# A nanobody against an Actinomycetes DUF1905 domain-containing protein

Target sequence: MAVFRTVLESTGGNNVGIVVPEEVVQSFDRGKRVPVIVTIDGGYAYKKTIGVMGGRYLVSFNADTRKKTGRGAGDEIEVGLDVDPDR

Starting nanobody, numbered sequentially along the chain: EVQLVESGGGVVQPGGSLRLSCAASGFTLSSYNMYWYRQAAGIERELIASITRGGSTYYADSVKGRFTISRDNSENTMYLQMNSLRAEDTGLYYCVKLREKPPEEGPLDKLFHWGQGTLVTVSS

Co-folded model of the target and the binder:
Amino acid sequence: MAVFRTVLESTGGNNVGIVVPEEVVQSFDRGKRVPVIVTIDGGYAYKKTIGVMGGRYLVSFNADTRKKTGRGAGDEIEVGLDVDPDR
Amino acid sequence: EVQLVESGGGVVQPGGSLRLSCAASGFTLSSYNMYWYRQAAGIERELIASITRGGSTYYADSVKGRFTISRDNSENTMYLQMNSLRAEDTGLYYCVKLREKPPEEGPLDKLFHWGQGTLVTVSS
Repeated sequence: MAVFRTVLESTGGNNVGIVVPEEVVQSFDRGKRVPVIVTIDGGYAYKKTIGVMGGRYLVSFNADTRKKTGRGAGDEIEVGLDVDPDR
Repeated sequence: EVQLVESGGGVVQPGGSLRLSCAASGFTLSSYNMYWYRQAAGIERELIASITRGGSTYYADSVKGRFTISRDNSENTMYLQMNSLRAEDTGLYYCVKLREKPPEEGPLDKLFHWGQGTLVTVSS
């Protein structure tokens, strides 16, 4: 389980993502595509799987999540990641 | 029915210690990741500590070195030992567990079971 701060990145078109540090992904000891519960600023949570794109680890931050959190590309957020016990 | 009942909060002077308990029922505590959150007045809830079902722990920087999360699986109870308490530790402390069938997304209340909280007041 990991908590870190980062800046939301545009990942092309209208897509936004959370870049997950490699050391965080490795700390789960679940390979590269880790199913997680994502918690944003301690107030909103969603299920996602960490993906690999261009040598980086990413979790999507989709349009619905952006609307519900009021956050978008360029915003600094605090991210909590926990391995999803159901997957 | 999942229930989480926190206890052990109270009034304590700075530098003092408290031990919080979370009695769990309706599930086996050791089969789930468990969390402690706190909320001070006018501030968003803060994840301060967690323990995975495998026993690995996490602590927020604000409490690292002072707080210790643990559990007693035979008593189905989680604990938070709080040492060297400071005024900024004042708040309502919640025991938290992910729901068995959480929705895909939402505010934390929809994805997690929360206890009622136990109040910790640190004042001189």

All structures and binding effects described here are computed, not measured.

## Contacts across the CDRs

What do Y35S and E105Y do to the starting design?

The variant ranks worse and has no reliable pose. In the starting baseline, binder Tyr35 rests against target Met1 and hydrogen-bonds to Asp82, while binder Glu105 hydrogen-bonds to target Tyr44 and forms a salt bridge with Lys68. Serine probably lacks the reach for the first role and tyrosine lacks the charge for the second, but their effects cannot be separated.

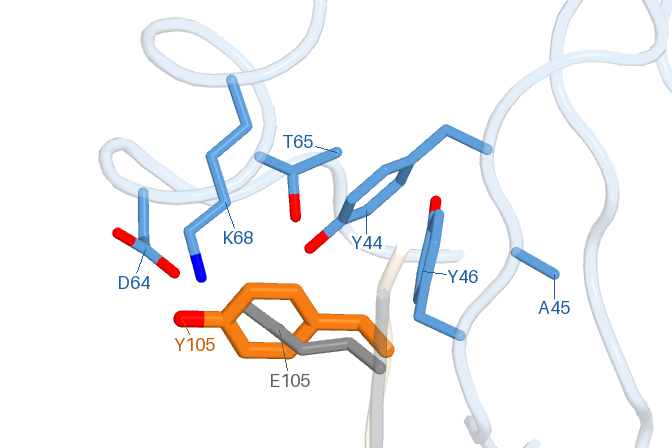
E105Y is laid onto the baseline pose near target Tyr44, Tyr46 and Lys68, with the old side chain gray, the new one orange and target residues blue. The close-ups each come from a single predicted structure, whose polar contacts are dashed; the text follows the consensus of the predictions, so the two can differ.

How does Y35F fare together with S50A?

This pair comes out behind in the prediction, and the model cannot place it with confidence. Phenylalanine keeps the ring of binder Tyr35 but drops the hydroxyl that bonds to target Asp82. Binder Ser50, which only grazes target Met1, also loses its hydroxyl. Either loss could matter.

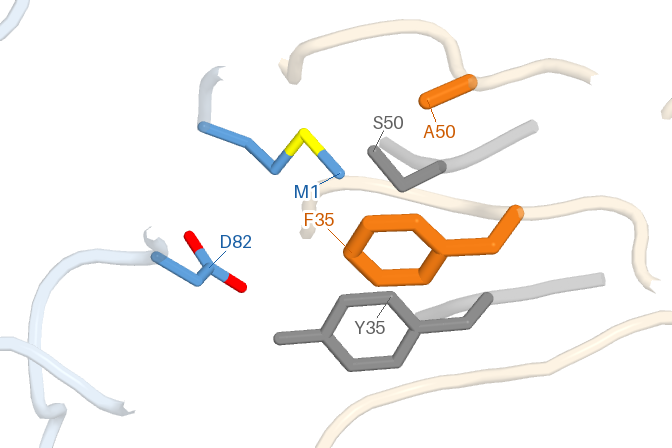
Y35F and S50A are shown with target Met1 and Asp82.

What happens with P102Y and L111F in CDR3?

The variant is predicted to bind better and becomes the baseline. Binder Tyr102 keeps proline's contact with target Lys47, reaches Ile37 and hydrogen-bonds to Asp84 and Asp86. Binder Phe111 keeps leucine's contact with target Ala45 and also reaches Ile37. Covering this hydrophobic patch may help offset the loss of binder Glu105's salt bridge, though neither mutation can be credited alone.

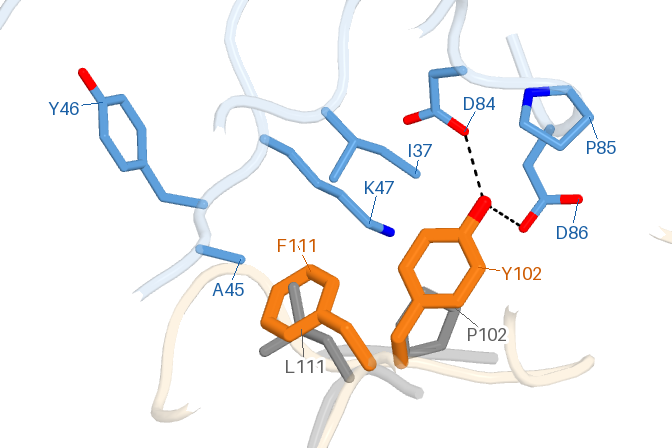
P102Y and L111F are shown with target Ile37, Ala45, Lys47, Asp84 and Asp86.

What is the effect of combining R53K and G106D?

The combination is predicted to be strongly deleterious, with no dependable pose. Binder Arg53 in CDR2 only brushes target Pro85, whereas binder Gly106 in CDR3 shares a backbone hydrogen bond with target Ala45. Aspartate may crowd that close pairing, although a cost from R53K cannot be excluded.

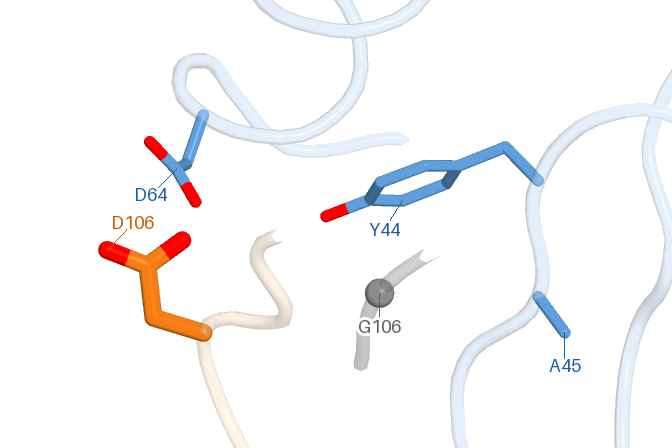
G106D is laid onto the baseline pose beside target Tyr44, Ala45 and Asp64.

## Around target Thr39 and Met1

Does L108I in CDR3 change the ranking?

The variant ranks about the same, so leucine stays. Binder Leu108 lies against target Thr39, Gly42, Gly43 and Tyr44. Isoleucine gives up Tyr44 but makes a backbone hydrogen bond with Gly43, suggesting that this surface accepts either branching pattern.

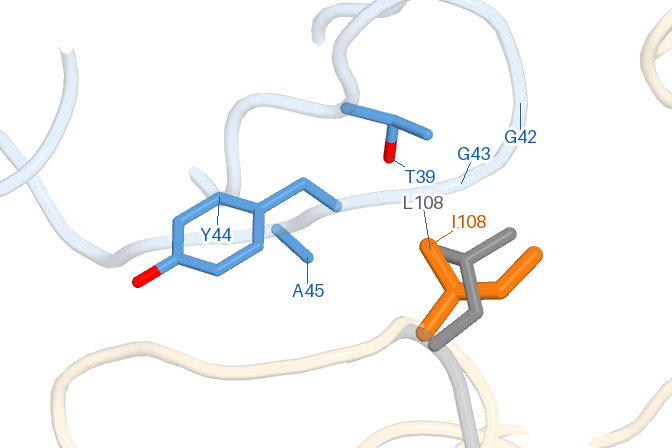
L108I is shown with target Thr39, Gly42, Gly43 and Tyr44.

How does the model judge F112Y, near the end of CDR3?

It is predicted to be neutral and is not kept. Binder Phe112 touches target Thr39, whereas tyrosine hydrogen-bonds to target Asp82 instead. Binder Glu105 regains its salt bridge, but binder Asn33 loses its own bond to Asp82, so the gains and losses may cancel.

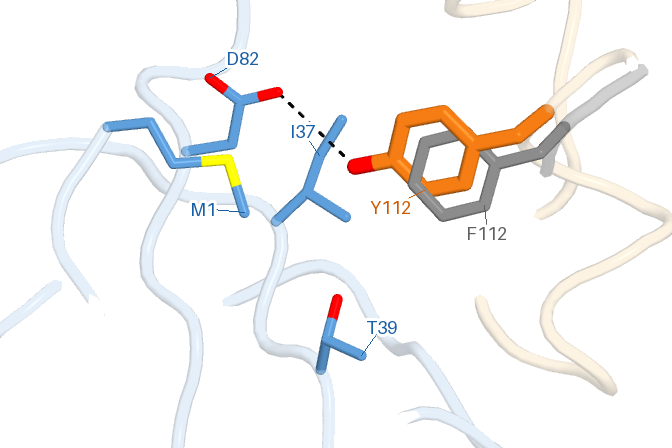
F112Y is shown with target Thr39 and Asp82.

What follows from S50M in CDR2?

By the model, this variant is far less likely to bind. In the current baseline, binder Ser50 hydrogen-bonds to the backbone of target Met1. Methionine lacks the hydroxyl and may be too long for the space, though no trustworthy pose is available to show a clash.

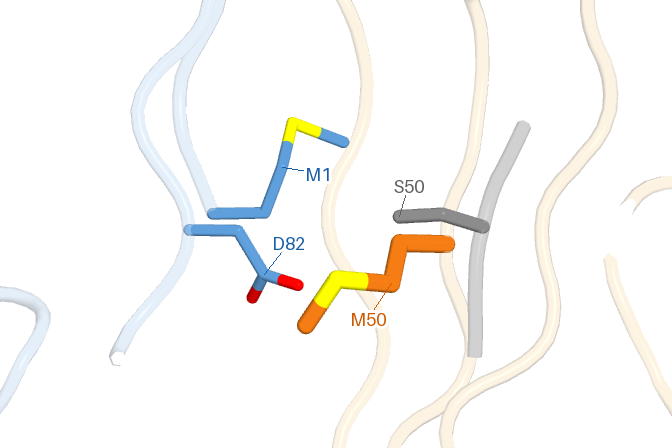
S50M is shown with target Met1 and Asp82.

Where do N33D and L108V leave the design?

The variant ranks worse. Binder Asn33 in CDR1 hydrogen-bonds to target Asp82, but aspartate holds no stable contact, plausibly because the negative charges repel. Binder Val108 stays against target Gly42 and Gly43 and gains a backbone bond to the latter, but loses Thr39 and Tyr44. Either mutation could account for the decline.

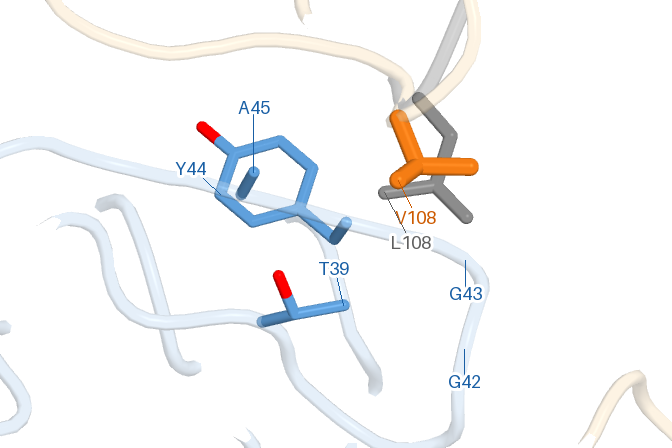
L108V is shown with target Thr39, Gly42, Gly43 and Tyr44.

## Around target Asp82 and Gly43

What does L98Y do at the base of CDR3?

It comes out ahead in the prediction and joins the baseline. Binder Leu98 touches target Ile37 and Pro85. Tyrosine keeps Ile37 and trades Pro85 for contact and a hydrogen bond with Asp82, while binder Glu105 recovers its salt bridge. A ring tipped with a hydroxyl seems suited to a site where a hydrophobic side chain neighbors an acid.

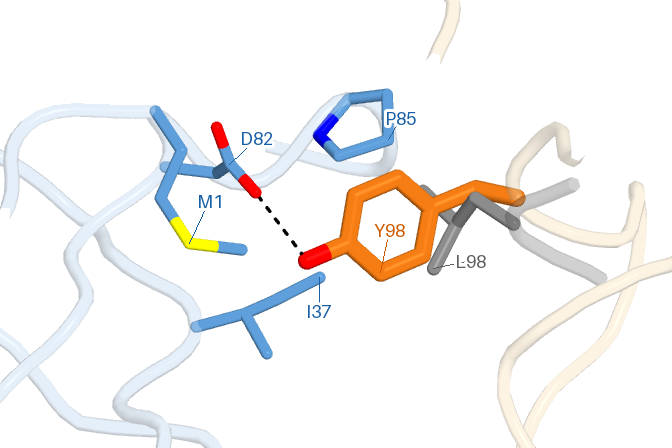
L98Y is shown with target Ile37, Asp82 and Pro85.

How does L108I fare on this baseline?

The prediction is essentially unchanged, and leucine is retained. At binder position 108, both residues now touch target Thr39 and Gly43 and make the backbone bond with Gly43. Isoleucine adds contact with target Ala45, perhaps offset by the lost bond between binder Ser50 and target Met1.

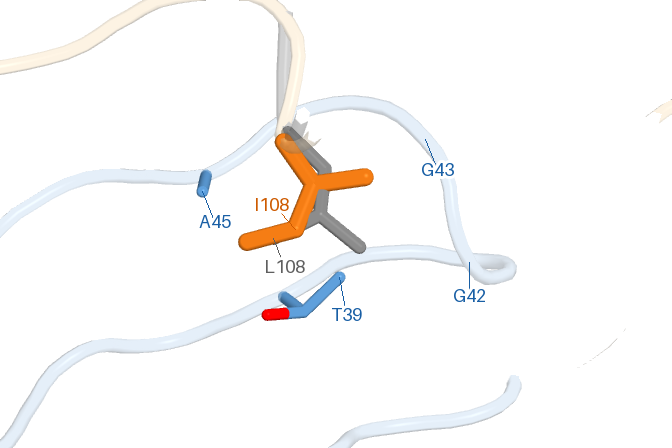
L108I is shown with target Thr39, Gly43 and Ala45.

What comes of Y98F?

The variant is predicted to bind far worse. Binder Phe98 sits against target Ile37, Asp82 and Pro85 but cannot make tyrosine's hydrogen bond to Asp82. Because only the hydroxyl is removed, that bond is the likely explanation: a bare ring may shield the acid from water without offering it a partner.

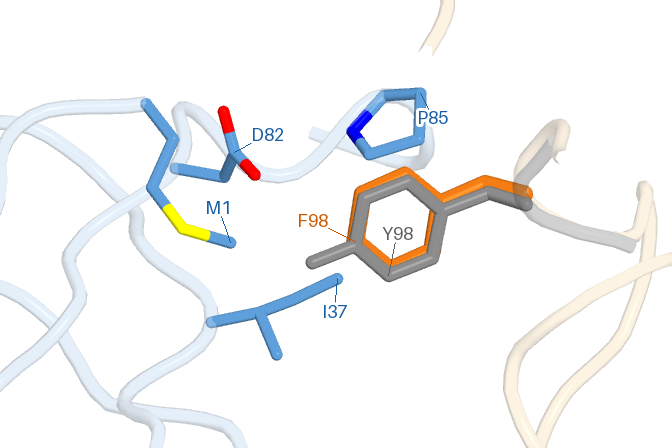
Y98F is shown with target Ile37, Asp82 and Pro85.

How do N33H and L108Y perform together?

They rank far worse, and no convincing pose emerges. Binder Asn33 now only skims target Asp82, while binder Leu108 lies close to target Thr39 and the Gly43 backbone. Both replacements introduce larger, rigid rings, so crowding at either site is plausible.

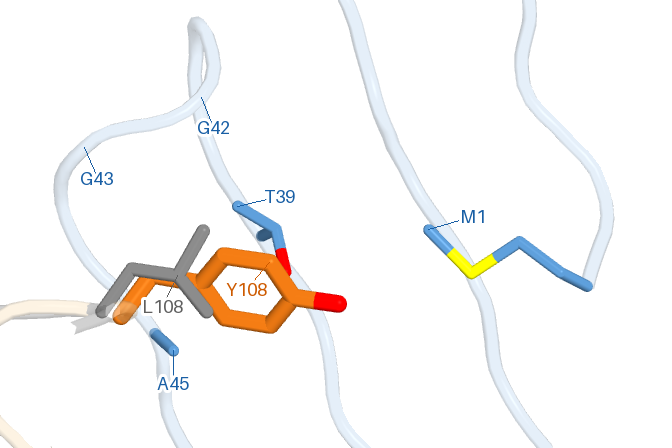
L108Y is shown with target Thr39, Gly42, Gly43 and Ala45.

## The target strands carrying Lys47 and Val3

What happens when Y102P restores the original residue?

The mutation is predicted to be beneficial and enters the baseline. Binder Pro102 gives up tyrosine's hydrogen bonds to target Asp84 and Asp86, but still touches Ile37, Lys47 and Pro85, and its backbone hydrogen-bonds to Lys47. Binder Tyr98 also gains contact with Pro85. Proline may hold the loop in a favorable shape. The earlier paired gain could therefore have come from L111F, though Tyr98 has since changed the context.

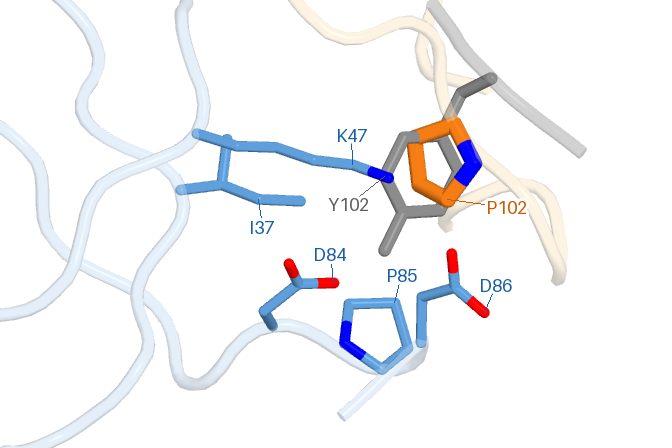
Y102P is shown with target Ile37, Lys47, Asp84, Pro85 and Asp86.

What difference does L108T make?

The variant comes out about level and is not adopted. Binder Leu108 contacts target Thr39, Gly43 and Ala45. Threonine keeps the Gly43 contact and backbone bond, and adds hydrogen bonds to the backbone of target Gly42, Gly43 and Tyr44. These polar contacts apparently compensate for the lost packing.

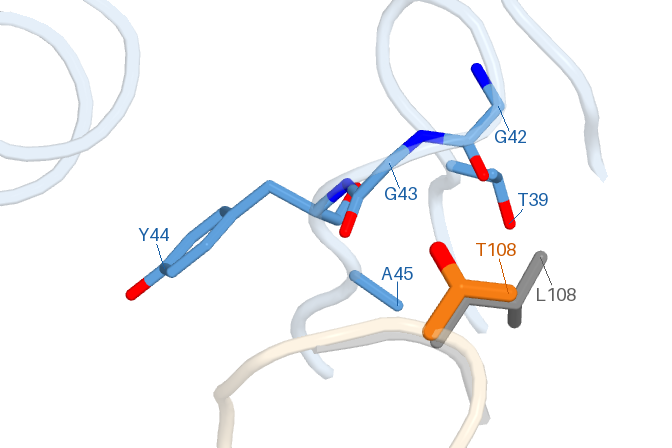
L108T is shown with target Gly42, Gly43 and Tyr44.

How does Y58K in CDR2 compare with the baseline?

It falls far behind in the prediction, without a credible pose. Binder Tyr58 rests on target Val3, and a flexible, charged lysine is probably a poor substitute for a flat ring over this nonpolar side chain.

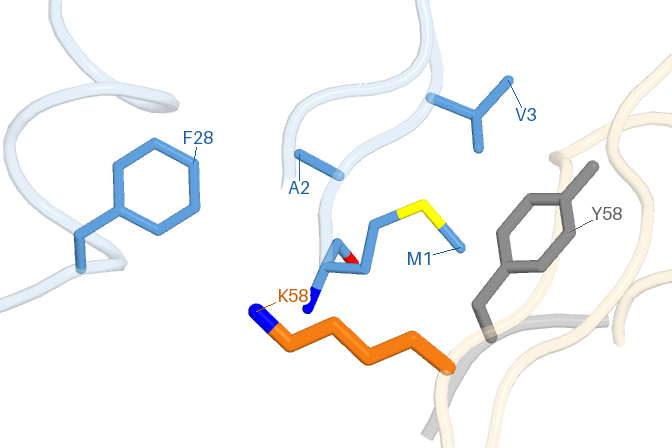
Y58K is shown with target Met1, Ala2, Val3 and Phe28.

What does the model make of G106I?

It finds the variant far less likely to bind and cannot dock it reliably. Binder Gly106 pairs with the backbone of target Ala45, and a branched side chain may block that approach or distort the loop. The same reasoning fits the variant containing G106D.

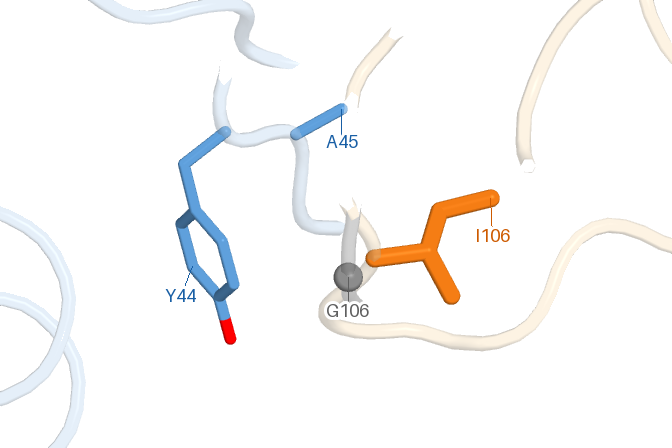
G106I is shown with target Tyr44 and Ala45.

## The whole interface

The best design overall carries L98Y and L111F. It ranks far better than the start, and its interface is predicted with moderate confidence.

Final sequence: EVQLVESGGGVVQPGGSLRLSCAASGFTLSSYNMYWYRQAAGIERELIASITRGGSTYYADSVKGRFTISRDNSENTMYLQMNSLRAEDTGLYYCVKYREKPPEEGPLDKFFHWGQGTLVTVSS

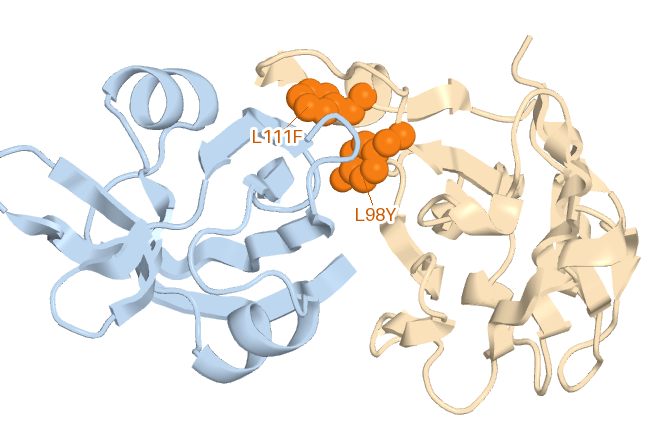
The final complex shows the target in pale blue and the binder in pale orange, with the L98Y and L111F side chains as orange spheres.

## What this target wants from a binder

The predictions favor hydrogen-bond donors facing target Asp82, with nonpolar cover nearby. Binder Tyr98 supplies both and is the clearest case. Binder Tyr35 also bonds to Asp82, while binder Pro102 and Phe111 cover target Ile37, although Tyr35 and Phe111 are never tested alone.

Along the target strand from Gly43 to Lys47, the predictions favor close backbone pairing through binder Glu104, Gly106 and Leu108, with binder Glu105 reaching target Tyr44 and Lys68. Position 106 appears to need glycine, whereas 108 accepts leucine, isoleucine or threonine. At the target's N-terminus, the preferred binder residues are a small, polar Ser50 and an aromatic Tyr58.

The model argues against removing the binder's Tyr98 hydroxyl, adding bulk at 50 or 106, or placing lysine at 58. An acid at binder position 33, facing target Asp82, is also suspect, though that evidence comes only from paired mutations.